A nanobody against a bacterial DUF4242 domain-containing protein

The target is a bacterial DUF4242 domain-containing protein, possibly a single domain of it: MPHFIAIHKFHNDAARKTYCSDNGEPISQKEWAEFANTTKENVKCRQEFVGDDIAFCHWEADSKEAVLGWIEELGVNEFISTELHEQWRFSSFYKQSDELRAYKEFD

The starting binder is a 120-residue nanobody: EVQLVESGGGVVQPGGSLRLSCAASGFKFSLAIMYWYRQAAGIERELIASIAPSGLIKYVDSVKGRFTISRDNSENTMYLQMNSLRAEDTGLYYCAAKAYTPTGRAYDYWGQGTLVTVSS

The predicted pose of the binder on its target:
């Protein structure tokens, strides 16, 4: 499946506080990943990064529309905007894969 | 306020059928894993079926082939069609949910139960 980077910005400080605050019973990263990645077969969130100014996620999915559709279903658009960019190289050093690093020919 | 309200329980003869409903409110139903549990007298509550938001279904072996779980996300309702009922199916049937929020939290909710009696 193609790879995408989603760049997120919070709509405002209230949205950021709501999205980021601990308000009770946190779930494990494993439980969240299992939920998020088993609900749709053609869309997987692989990594999530949340900072004070921006957040971004690495997705594997069939298309941009698949990622954006799932983001809308999740309801996160109430809190964040999404700018989605397809990526032609993915290298995960945690996987310790024998797959070759991708390279591109330039004019 | 979160509510899970079961209905459709009753008294039925062995070999009969019942259809249970669970009406849900107060959470995003389309993002919840929905469950049916049952509890016979003197026994711990037992998971019997589950249905994920994707439509992925699981059954315990004792009900497989006889019970069918389904969901209608437009009506926020889950169902359990119970066929070929046996005396050992007698018990209090609970609807349960693991509800996920857009902010990445999960909450467990329980209904009050509906009684199913299979009289021999």
């Amino acid at each position: 499946m193609p790879h995408f980077i989603a760049i997120h910005k919070f709509h405002n400080d209230a949205a950021r506080k709501t999205y980021c605050s601990d308000n009770g019973e946190p779930i494990s990263q494993k439980e969240w990943a299992e939920f998020a990645n088993t609900t749709k077969e053609n869309v997987k969130c692989r990594q999530e990064f949340v900072g004070d100014d921006i957040a971004f996620c690495h997705w594997e999915a069939d298309s941009k529309e698949a990622v954006l559709g799932w983001i809308e279903e999740l309801g996160v658009n109430e809190f964040i905007s999404t700018e989605l960019h397809e990526q032609w190289r993915f290298s995960s050093f945690y996987k310790q894969s024998d797959e070759l690093r991708a390279y591109k020919e330039f004019d | 306020e979160v509510q899970l309200v079961e209905s459709g329980g009753g008294v039925v003869q062995p070999g009969g059928s019942l259809r249970l409903s669970c009406a849900a409110s107060g959470f995003k139903f389309s993002l919840a894993i929905m469950y049916w549990y049952r509890q016979a007298a003197g026994i711990e509550r037992e998971l019997i079926a589950s249905i994920a938001p994707s439509g992925l279904i699981k059954y315990v072996d004792s009900v497989k082939g006889r019970f069918t779980i389904s969901r209608d996300n437009s009506e926020n309702t889950m169902y359990l069609q119970m066929n070929s009922l046996r005396a050992e199916d007698t018990g209090l049937y609970y609807c349960a949910a693991k509800a996920y929020t857009p902010t990445g939290r999960a909450y467990d909710y329980w209904g009050q139960g509906t009684l199913v009696t299979v009289s021999s």

Numbering is sequential along each chain rather than by an antibody scheme. No experiment stands behind these structures or binding outcomes; all are computed predictions.

The starting design sits on the target mainly through CDR3. Its Lys98 forms a salt bridge with target Glu31, and its Tyr100 hydrogen-bonds to the same glutamate while lying against Ile27 and Phe35. Binder Pro102 meets target Leu74, Gly75, Val76 and Phe79, while binder Thr103 and Arg105 reach the target stretch from Thr18 to Asn23. In CDR1, Lys28 hydrogen-bonds to the backbone of target Glu73, and Leu31 rests on target Phe35, Trp70 and Leu74. Pro53 of CDR2 covers target Phe35 and Thr39. This design is the initial running best.

1. T101L replaces a CDR3 threonine that only grazes target Trp32. With T101L in place, the binder is predicted to bind the target worse. The mutant has no reliable pose, and so light an original contact does little to explain the loss.

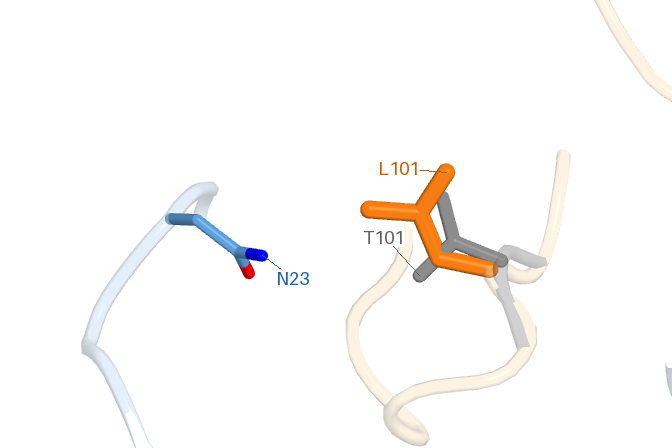
T101L near target Asn23, with the old side chain in gray, the new one in orange and the target in blue. Here and below, any dashes link polar atoms that lie close in one sampled model; the description keeps to bonds found in a majority of the models.

2. T103W and G104Y put aromatic rings into CDR3, where Thr103 lies against target Thr18, Tyr19 and Phe79, and Gly104 brushes target Ile27 and Trp32. Following these mutations, the binder is expected to bind less tightly. Its placement is uncertain. Two large neighboring rings may not fit here, although either mutation could be responsible.

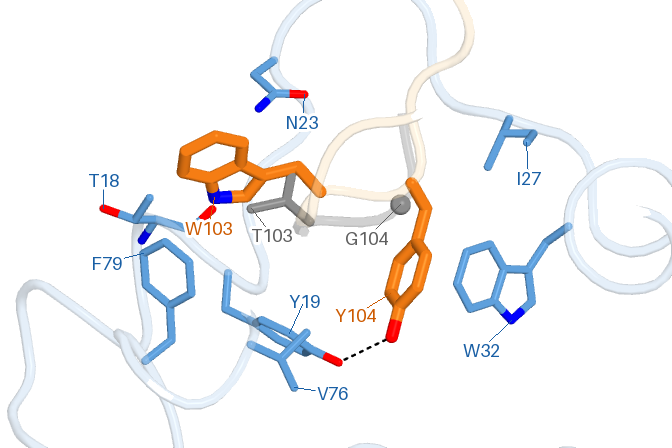
T103W and G104Y among target Thr18, Tyr19, Ile27, Trp32 and Phe79.

3. S54I changes a CDR2 serine in faint contact with target Thr38 and Thr39, and R105Y removes an arginine that hydrogen-bonds to target Asn23 and the Ser21 backbone. Given this pair, predicted binding is greatly diminished. No dependable pose emerges. Lost hydrogen bonds and added bulk are both possible causes.

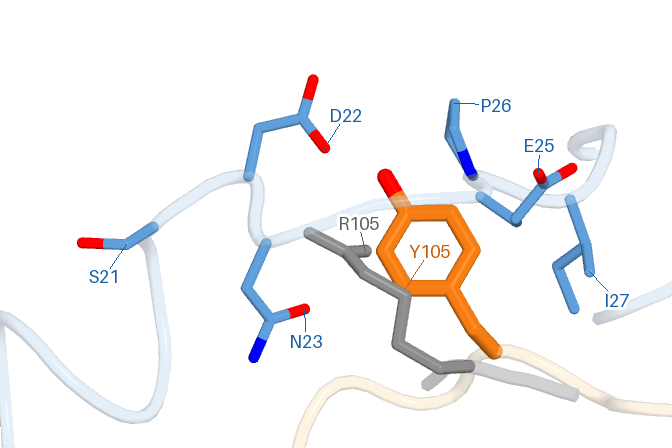
R105Y, laid onto the earlier design's pose, near target Ser21, Asp22, Asn23 and Glu25.

4. S54T adds a methyl group at the edge of target Thr38 and Thr39, while G104R gives a long, charged side chain to the glycine that skims target Ile27 and Trp32. The binder carrying both underperforms the running best in predicted binding. Its contacts cannot be assigned with confidence. Both substitutions of binder Gly104 accompany losses, so the loop may need glycine's small size or flexibility, though neither is tested alone.

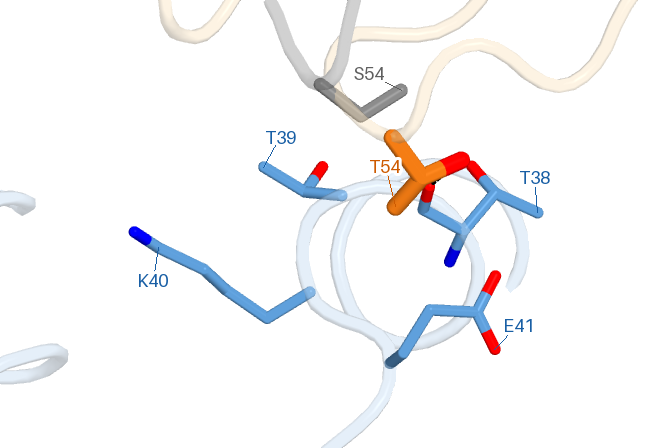
S54T beside target Thr38, Thr39, Lys40 and Glu41.

5. T103S and R105S shorten two CDR3 side chains: the threonine against target Thr18, Tyr19 and Phe79, and the arginine bonded to target Ser21 and Asn23. As modelled, this mutant may well bind more tightly than the running best, and both mutations are carried forward. Binder Ser103 keeps target Tyr19, and binder Ser105 rests on target Gly24. Elsewhere, binder Ala106 gains a backbone-to-backbone hydrogen bond with target Glu25, and binder Tyr107 and Leu31 pick up target Asn23 and Glu73, respectively. Trimming one or both side chains may let CDR3 settle along the target loop.

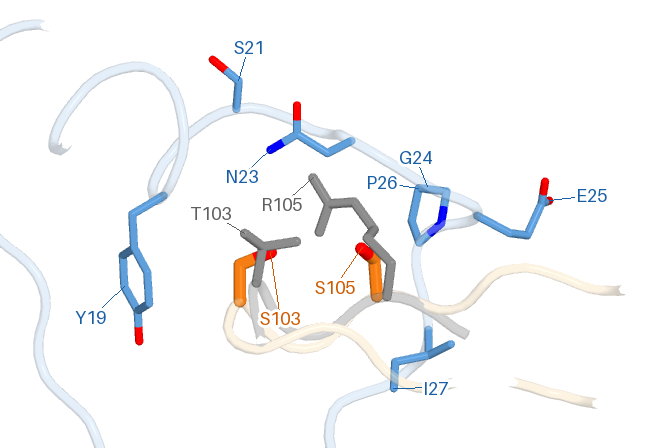
T103S and R105S with target Tyr19, Ser21, Asn23, Gly24 and Glu25.

6. K98N removes the binder's salt bridge to target Glu31, and S105Y enlarges the serine resting on target Gly24. With these in place, predicted binding is far worse. The mutant cannot be placed reliably. Losing the charge pair is a plausible cause, but tyrosine at binder position 105 also features in mutant 3.

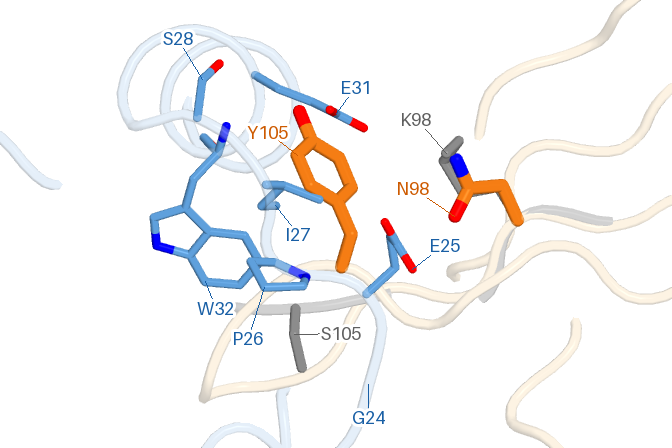
K98N and S105Y, laid onto the earlier design's pose, near target Gly24, Glu25, Ile27 and Glu31.

7. S103M and S105F exchange the binder serines on target Tyr19 and Gly24 for larger, hydrophobic residues. Following this exchange, the binder is expected to bind much less tightly. There is no trustworthy pose to inspect. Since binder Lys98 is intact, enlarging this pair appears costly in itself, perhaps through crowding against the polar target loop.

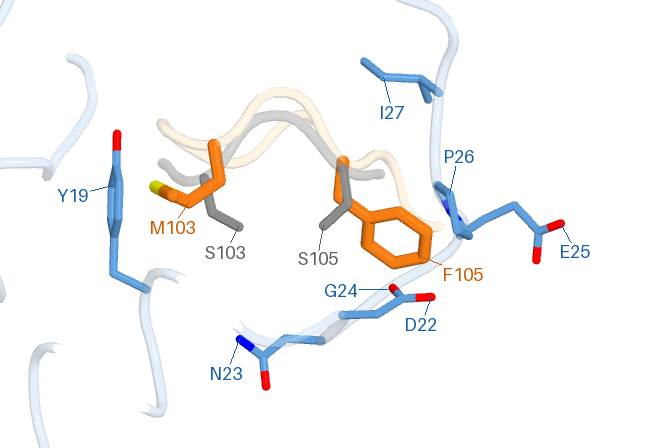
S103M and S105F, laid onto the earlier design's pose, near target Tyr19, Asp22, Asn23 and Gly24.

8. K98R keeps the positive charge of the binder lysine paired with target Glu31. Given K98R, the expectation is improved binding, and this mutant becomes the running best. Arg98 forms salt bridges with target Glu25 as well as Glu31. Arginine's longer reach and broad guanidinium group probably let it span the carboxylates, and here the gain belongs to a single mutation.

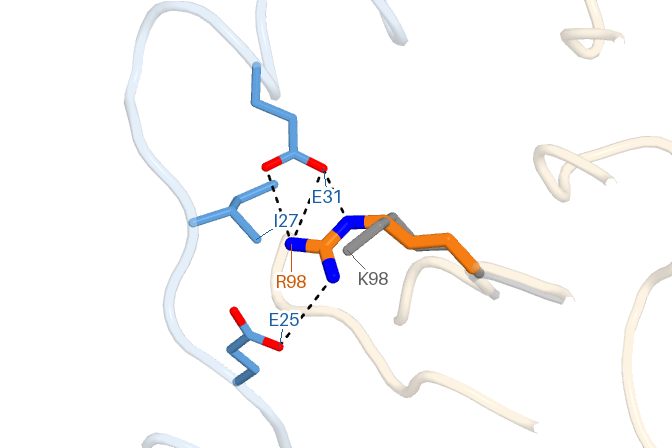
K98R with target Glu25, Ile27 and Glu31.

9. D108R reverses the charge of a CDR3 aspartate lying close to the similarly charged target Glu25. The binder carrying D108R falls far short of the running best in predicted binding. No credible pose results, and simple attraction to the target would suggest the opposite outcome. The arginine may be too long for the site, or may compete with binder Arg98.

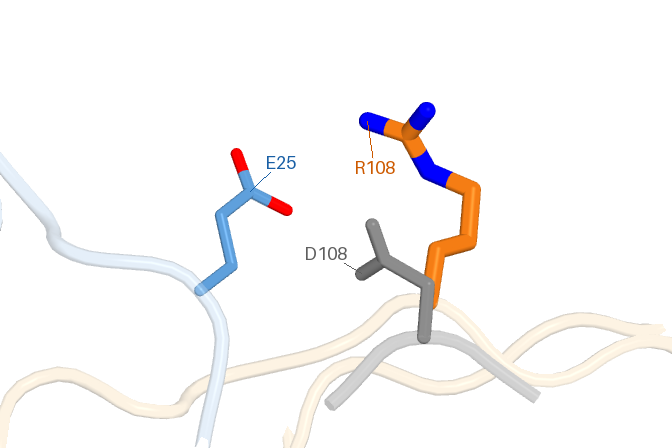
D108R, laid onto the earlier design's pose, beside target Glu25.

10. R98V removes the arginine bridging target Glu25 and Glu31, and T101Y enlarges the threonine that grazes target Trp32. Taken together, they may well make binding much weaker, according to the prediction. The binding geometry is unresolved. Valine cannot form salt bridges, but mutant 1 suggests that changing binder Thr101 carries its own cost.

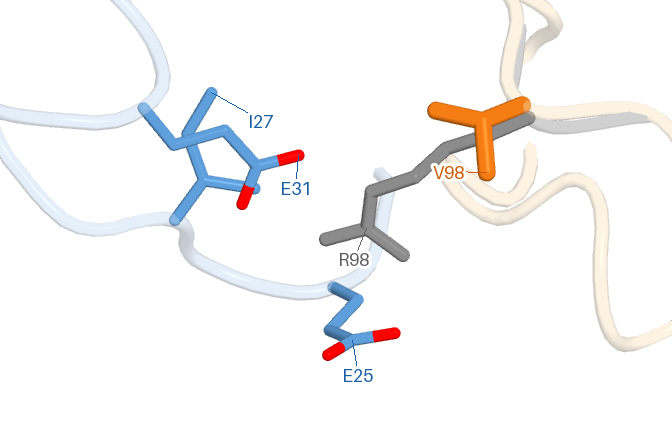
R98V, laid onto the earlier design's pose, near target Glu25, Ile27 and Glu31.

11. S54Y alters only the CDR2 serine, which in the running best sits against target Thr38. With S54Y in place, the binder is predicted to bind far worse. Although no firm pose is available, a reasonable inference is that there is little room beside this target helix. That would also fit the losses in the double mutants containing S54I and S54T.

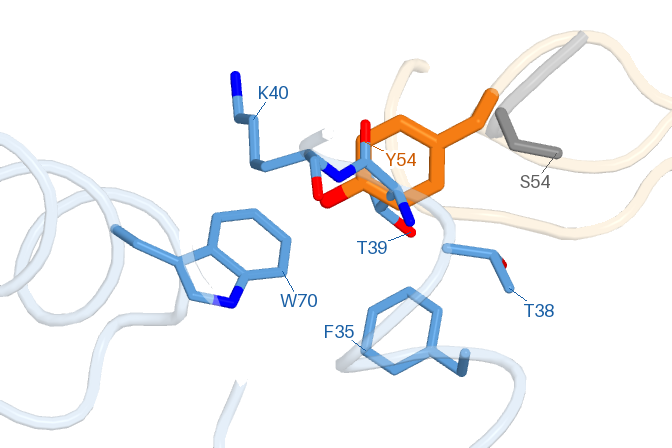
S54Y, laid onto the earlier design's pose, near target Phe35, Thr38, Thr39 and Trp70.

12. R98H replaces the binder's partner for target Glu25 and Glu31, and A106L enlarges the alanine whose backbone bonds to that of target Glu25. Following both mutations, the binder is expected to hold the target much less tightly. Its position remains undetermined. Histidine is shorter than arginine and mostly uncharged at neutral pH, so it probably serves the glutamates poorly; the leucine's share is unknown.

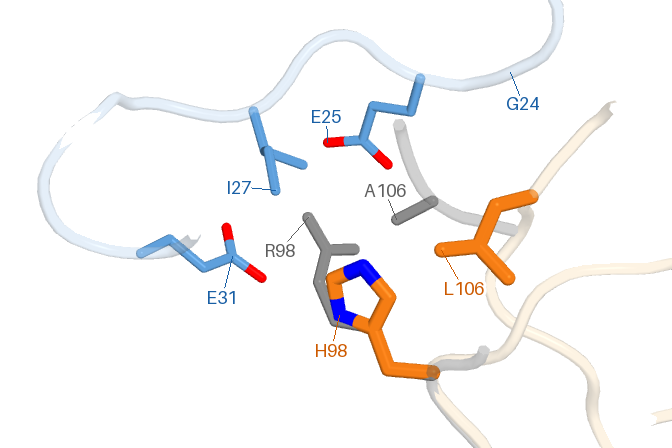
R98H and A106L, laid onto the earlier design's pose, near target Gly24, Glu25, Ile27 and Glu31.

13. S105R restores arginine where serine touches target Gly24 and hydrogen-bonds to its backbone, while D108N neutralizes the aspartate near target Glu25. Given these mutations, predicted binding improves, and both enter the running best. Binder Arg105 keeps the backbone bond and lies along target Asp22, Gly24 and Glu25, and binder Asn108 hydrogen-bonds to Glu25. Target Asp22 also gains packing from binder Ser103 and a hydrogen bond from binder Tyr107. The amide plausibly turns a repulsion into a bond without adding bulk, though its effect cannot be separated from the arginine's.

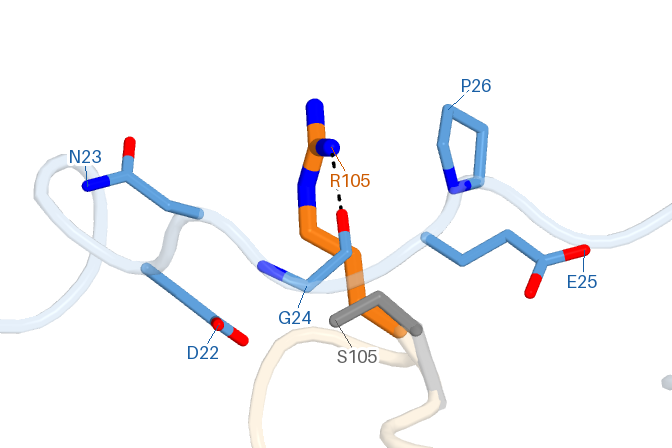
S105R along the target loop from Asp22 to Pro26.

14. R98A truncates the arginine paired with target Glu25 and Glu31, and T101Q lengthens a threonine that now touches and hydrogen-bonds to target Asp22. The binder carrying this pair greatly underperforms the running best in computed binding. It finds no well-defined pose. Every mutant that gives up the charge at binder position 98 fares similarly, which suggests the charge matters, although each carries another mutation.

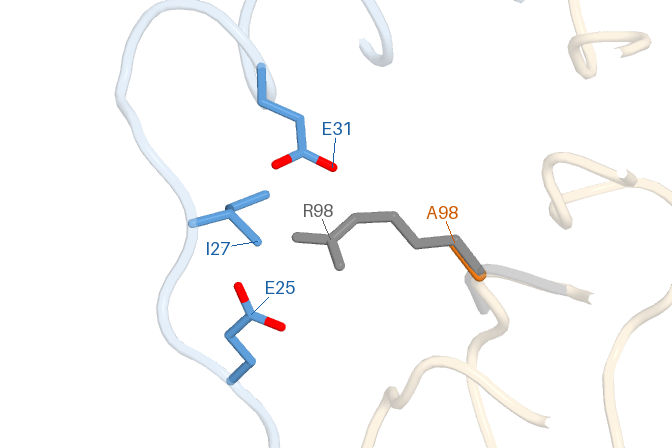
R98A, laid onto the earlier design's pose, near target Glu25, Ile27 and Glu31.

15. K28H changes the CDR1 lysine that hydrogen-bonds to the backbone of target Glu73. Taken alone, K28H is predicted to leave binding about as tight as in the running best, and it is not retained. Binder His28 makes only glancing contact with Glu73, so the lysine's bond seems to contribute little.

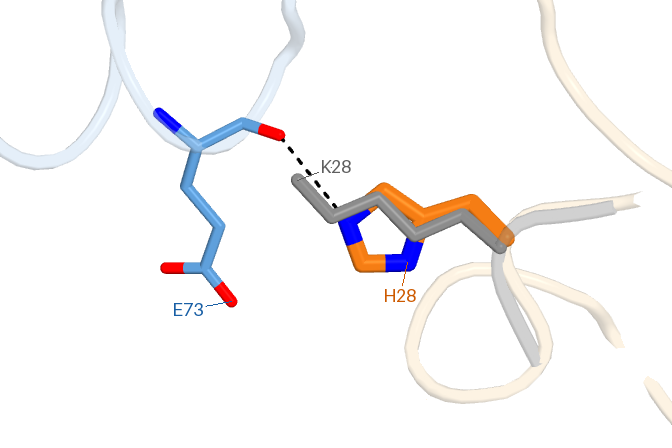
K28H beside target Glu73.

16. Y100F removes the hydroxyl from a tyrosine that hydrogen-bonds to target Glu31 and lies against Ile27, Glu31 and Phe35; A106R extends the alanine bonded to the target Glu25 backbone. With both in place, predicted binding is far worse. Binder Phe100 contacts target Ile27, Trp32 and Phe35 without the hydrogen bond. Binder Arg106 keeps the backbone bond, leans on target Ile27 and Glu31, and forms salt bridges with Glu25 and Glu31, while binder Arg105 gains one with target Asp22. However, binder Arg98, Pro53 and Ser54 lose target Glu25, Phe35 and Thr38, respectively. The new arginine may displace better interactions than it supplies, and the missing hydroxyl may add to the cost.

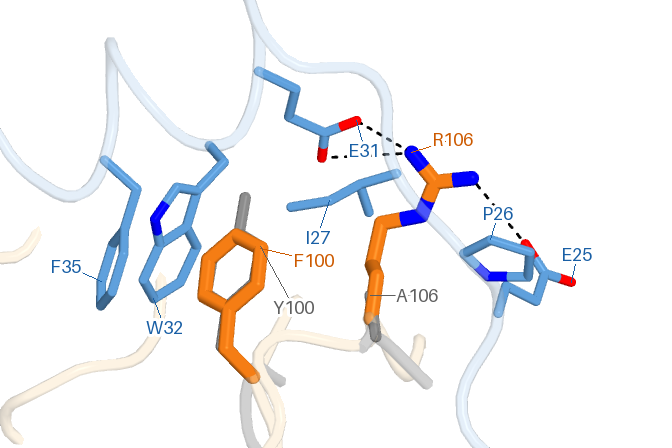
Y100F and A106R among target Glu25, Ile27, Glu31, Trp32 and Phe35.

17. Y107R replaces a CDR3 tyrosine that covers target Asn23 and Gly24 and hydrogen-bonds to their backbones and to Asp22. Following Y107R, the binder is expected to bind about as tightly as the running best, which stays unchanged. Binder Arg107 hydrogen-bonds to target Asn23, binder Pro53 gains target Thr39, and binder Arg105 trades packing against target Asp22 for a salt bridge. Binder Leu31 and Ser103 lose their packing with target Leu74 and Asp22, respectively. The gains and losses apparently cancel.

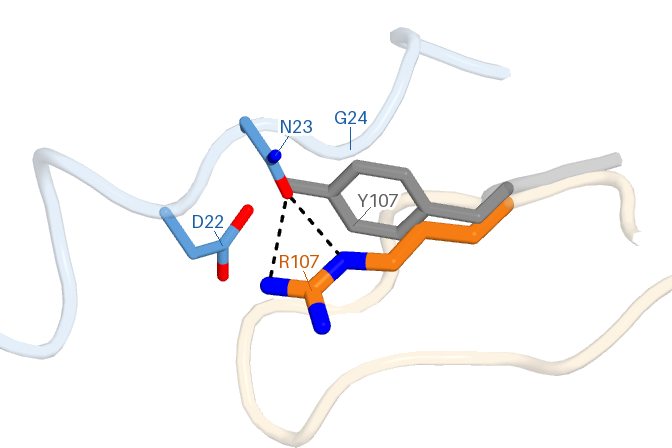
Y107R with target Asp22, Asn23 and Gly24.

18. R105E reverses the charge of the arginine lying along target Asp22, Gly24 and Glu25, and A106R again replaces the alanine bonded to the Glu25 backbone. Given this combination, expected binding is sharply diminished. The pose shifts. Binder Glu105 contacts target Asn23 and Gly24 and bonds to their backbones, but brings its negative charge close to Asp22. Binder Arg106 makes the same contacts as in mutant 16, with the same losses at binder Arg98, Pro53 and Ser54. The recurrence implicates A106R without isolating it, and charge repulsion may contribute.

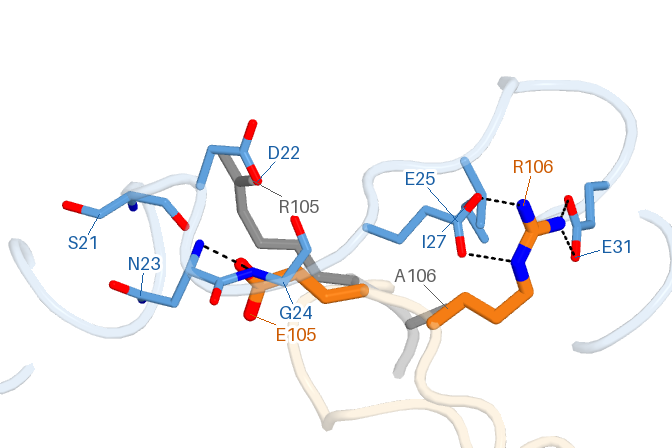
R105E and A106R near target Asp22, Asn23, Gly24, Glu25, Ile27 and Glu31.

The best design overall is mutant 13, which is predicted to bind far better than the start and has a confidently modelled interface. It differs from the start by K98R, T103S and D108N, position 105 having returned to arginine. Its sequence is: EVQLVESGGGVVQPGGSLRLSCAASGFKFSLAIMYWYRQAAGIERELIASIAPSGLIKYVDSVKGRFTISRDNSENTMYLQMNSLRAEDTGLYYCAARAYTPSGRAYNYWGQGTLVTVSS

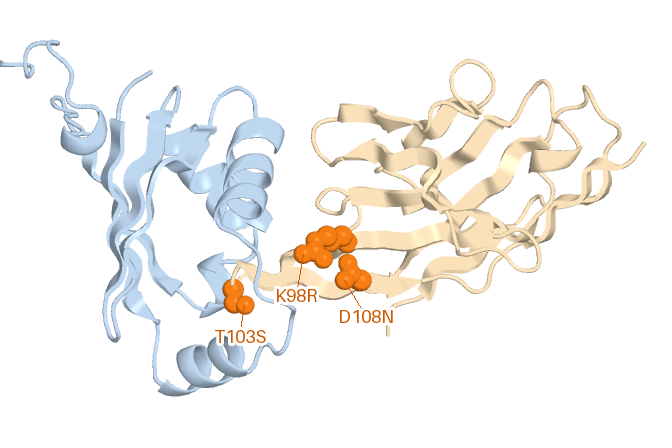
The whole final complex, with the target in pale blue, the binder in pale orange and the side chains that differ from the start as orange spheres.

Against this target, the predictions favor a CDR3 that meets the acidic Asp22, Glu25 and Glu31 with precisely placed partners. The clearest preference is for arginine at binder position 98, spanning the glutamates. The favored binder also has a neutral amide at 108, serine at 103, threonine at 101 bonded to target Asp22, and alanine at 106 pairing backbone to backbone with target Glu25. Position 105 accommodates serine or arginine. Hydrophobic contact comes from binder Leu31, Pro53 and Tyr100 around target Phe35, and from binder Pro102 on target Phe79, though none of these is varied alone. Binder positions 28 and 107 tolerate histidine and arginine, respectively.

The predictions disfavor larger side chains at binder positions 54 and 101, and arginine at 108. On the less direct evidence of double mutants, they also disfavor bulk at 103, 104 and 106, aromatic or acidic residues at 105, and loss of the charge at 98. Acidic as the site is, positive charge appears to help only where it fits without displacing the contacts already there.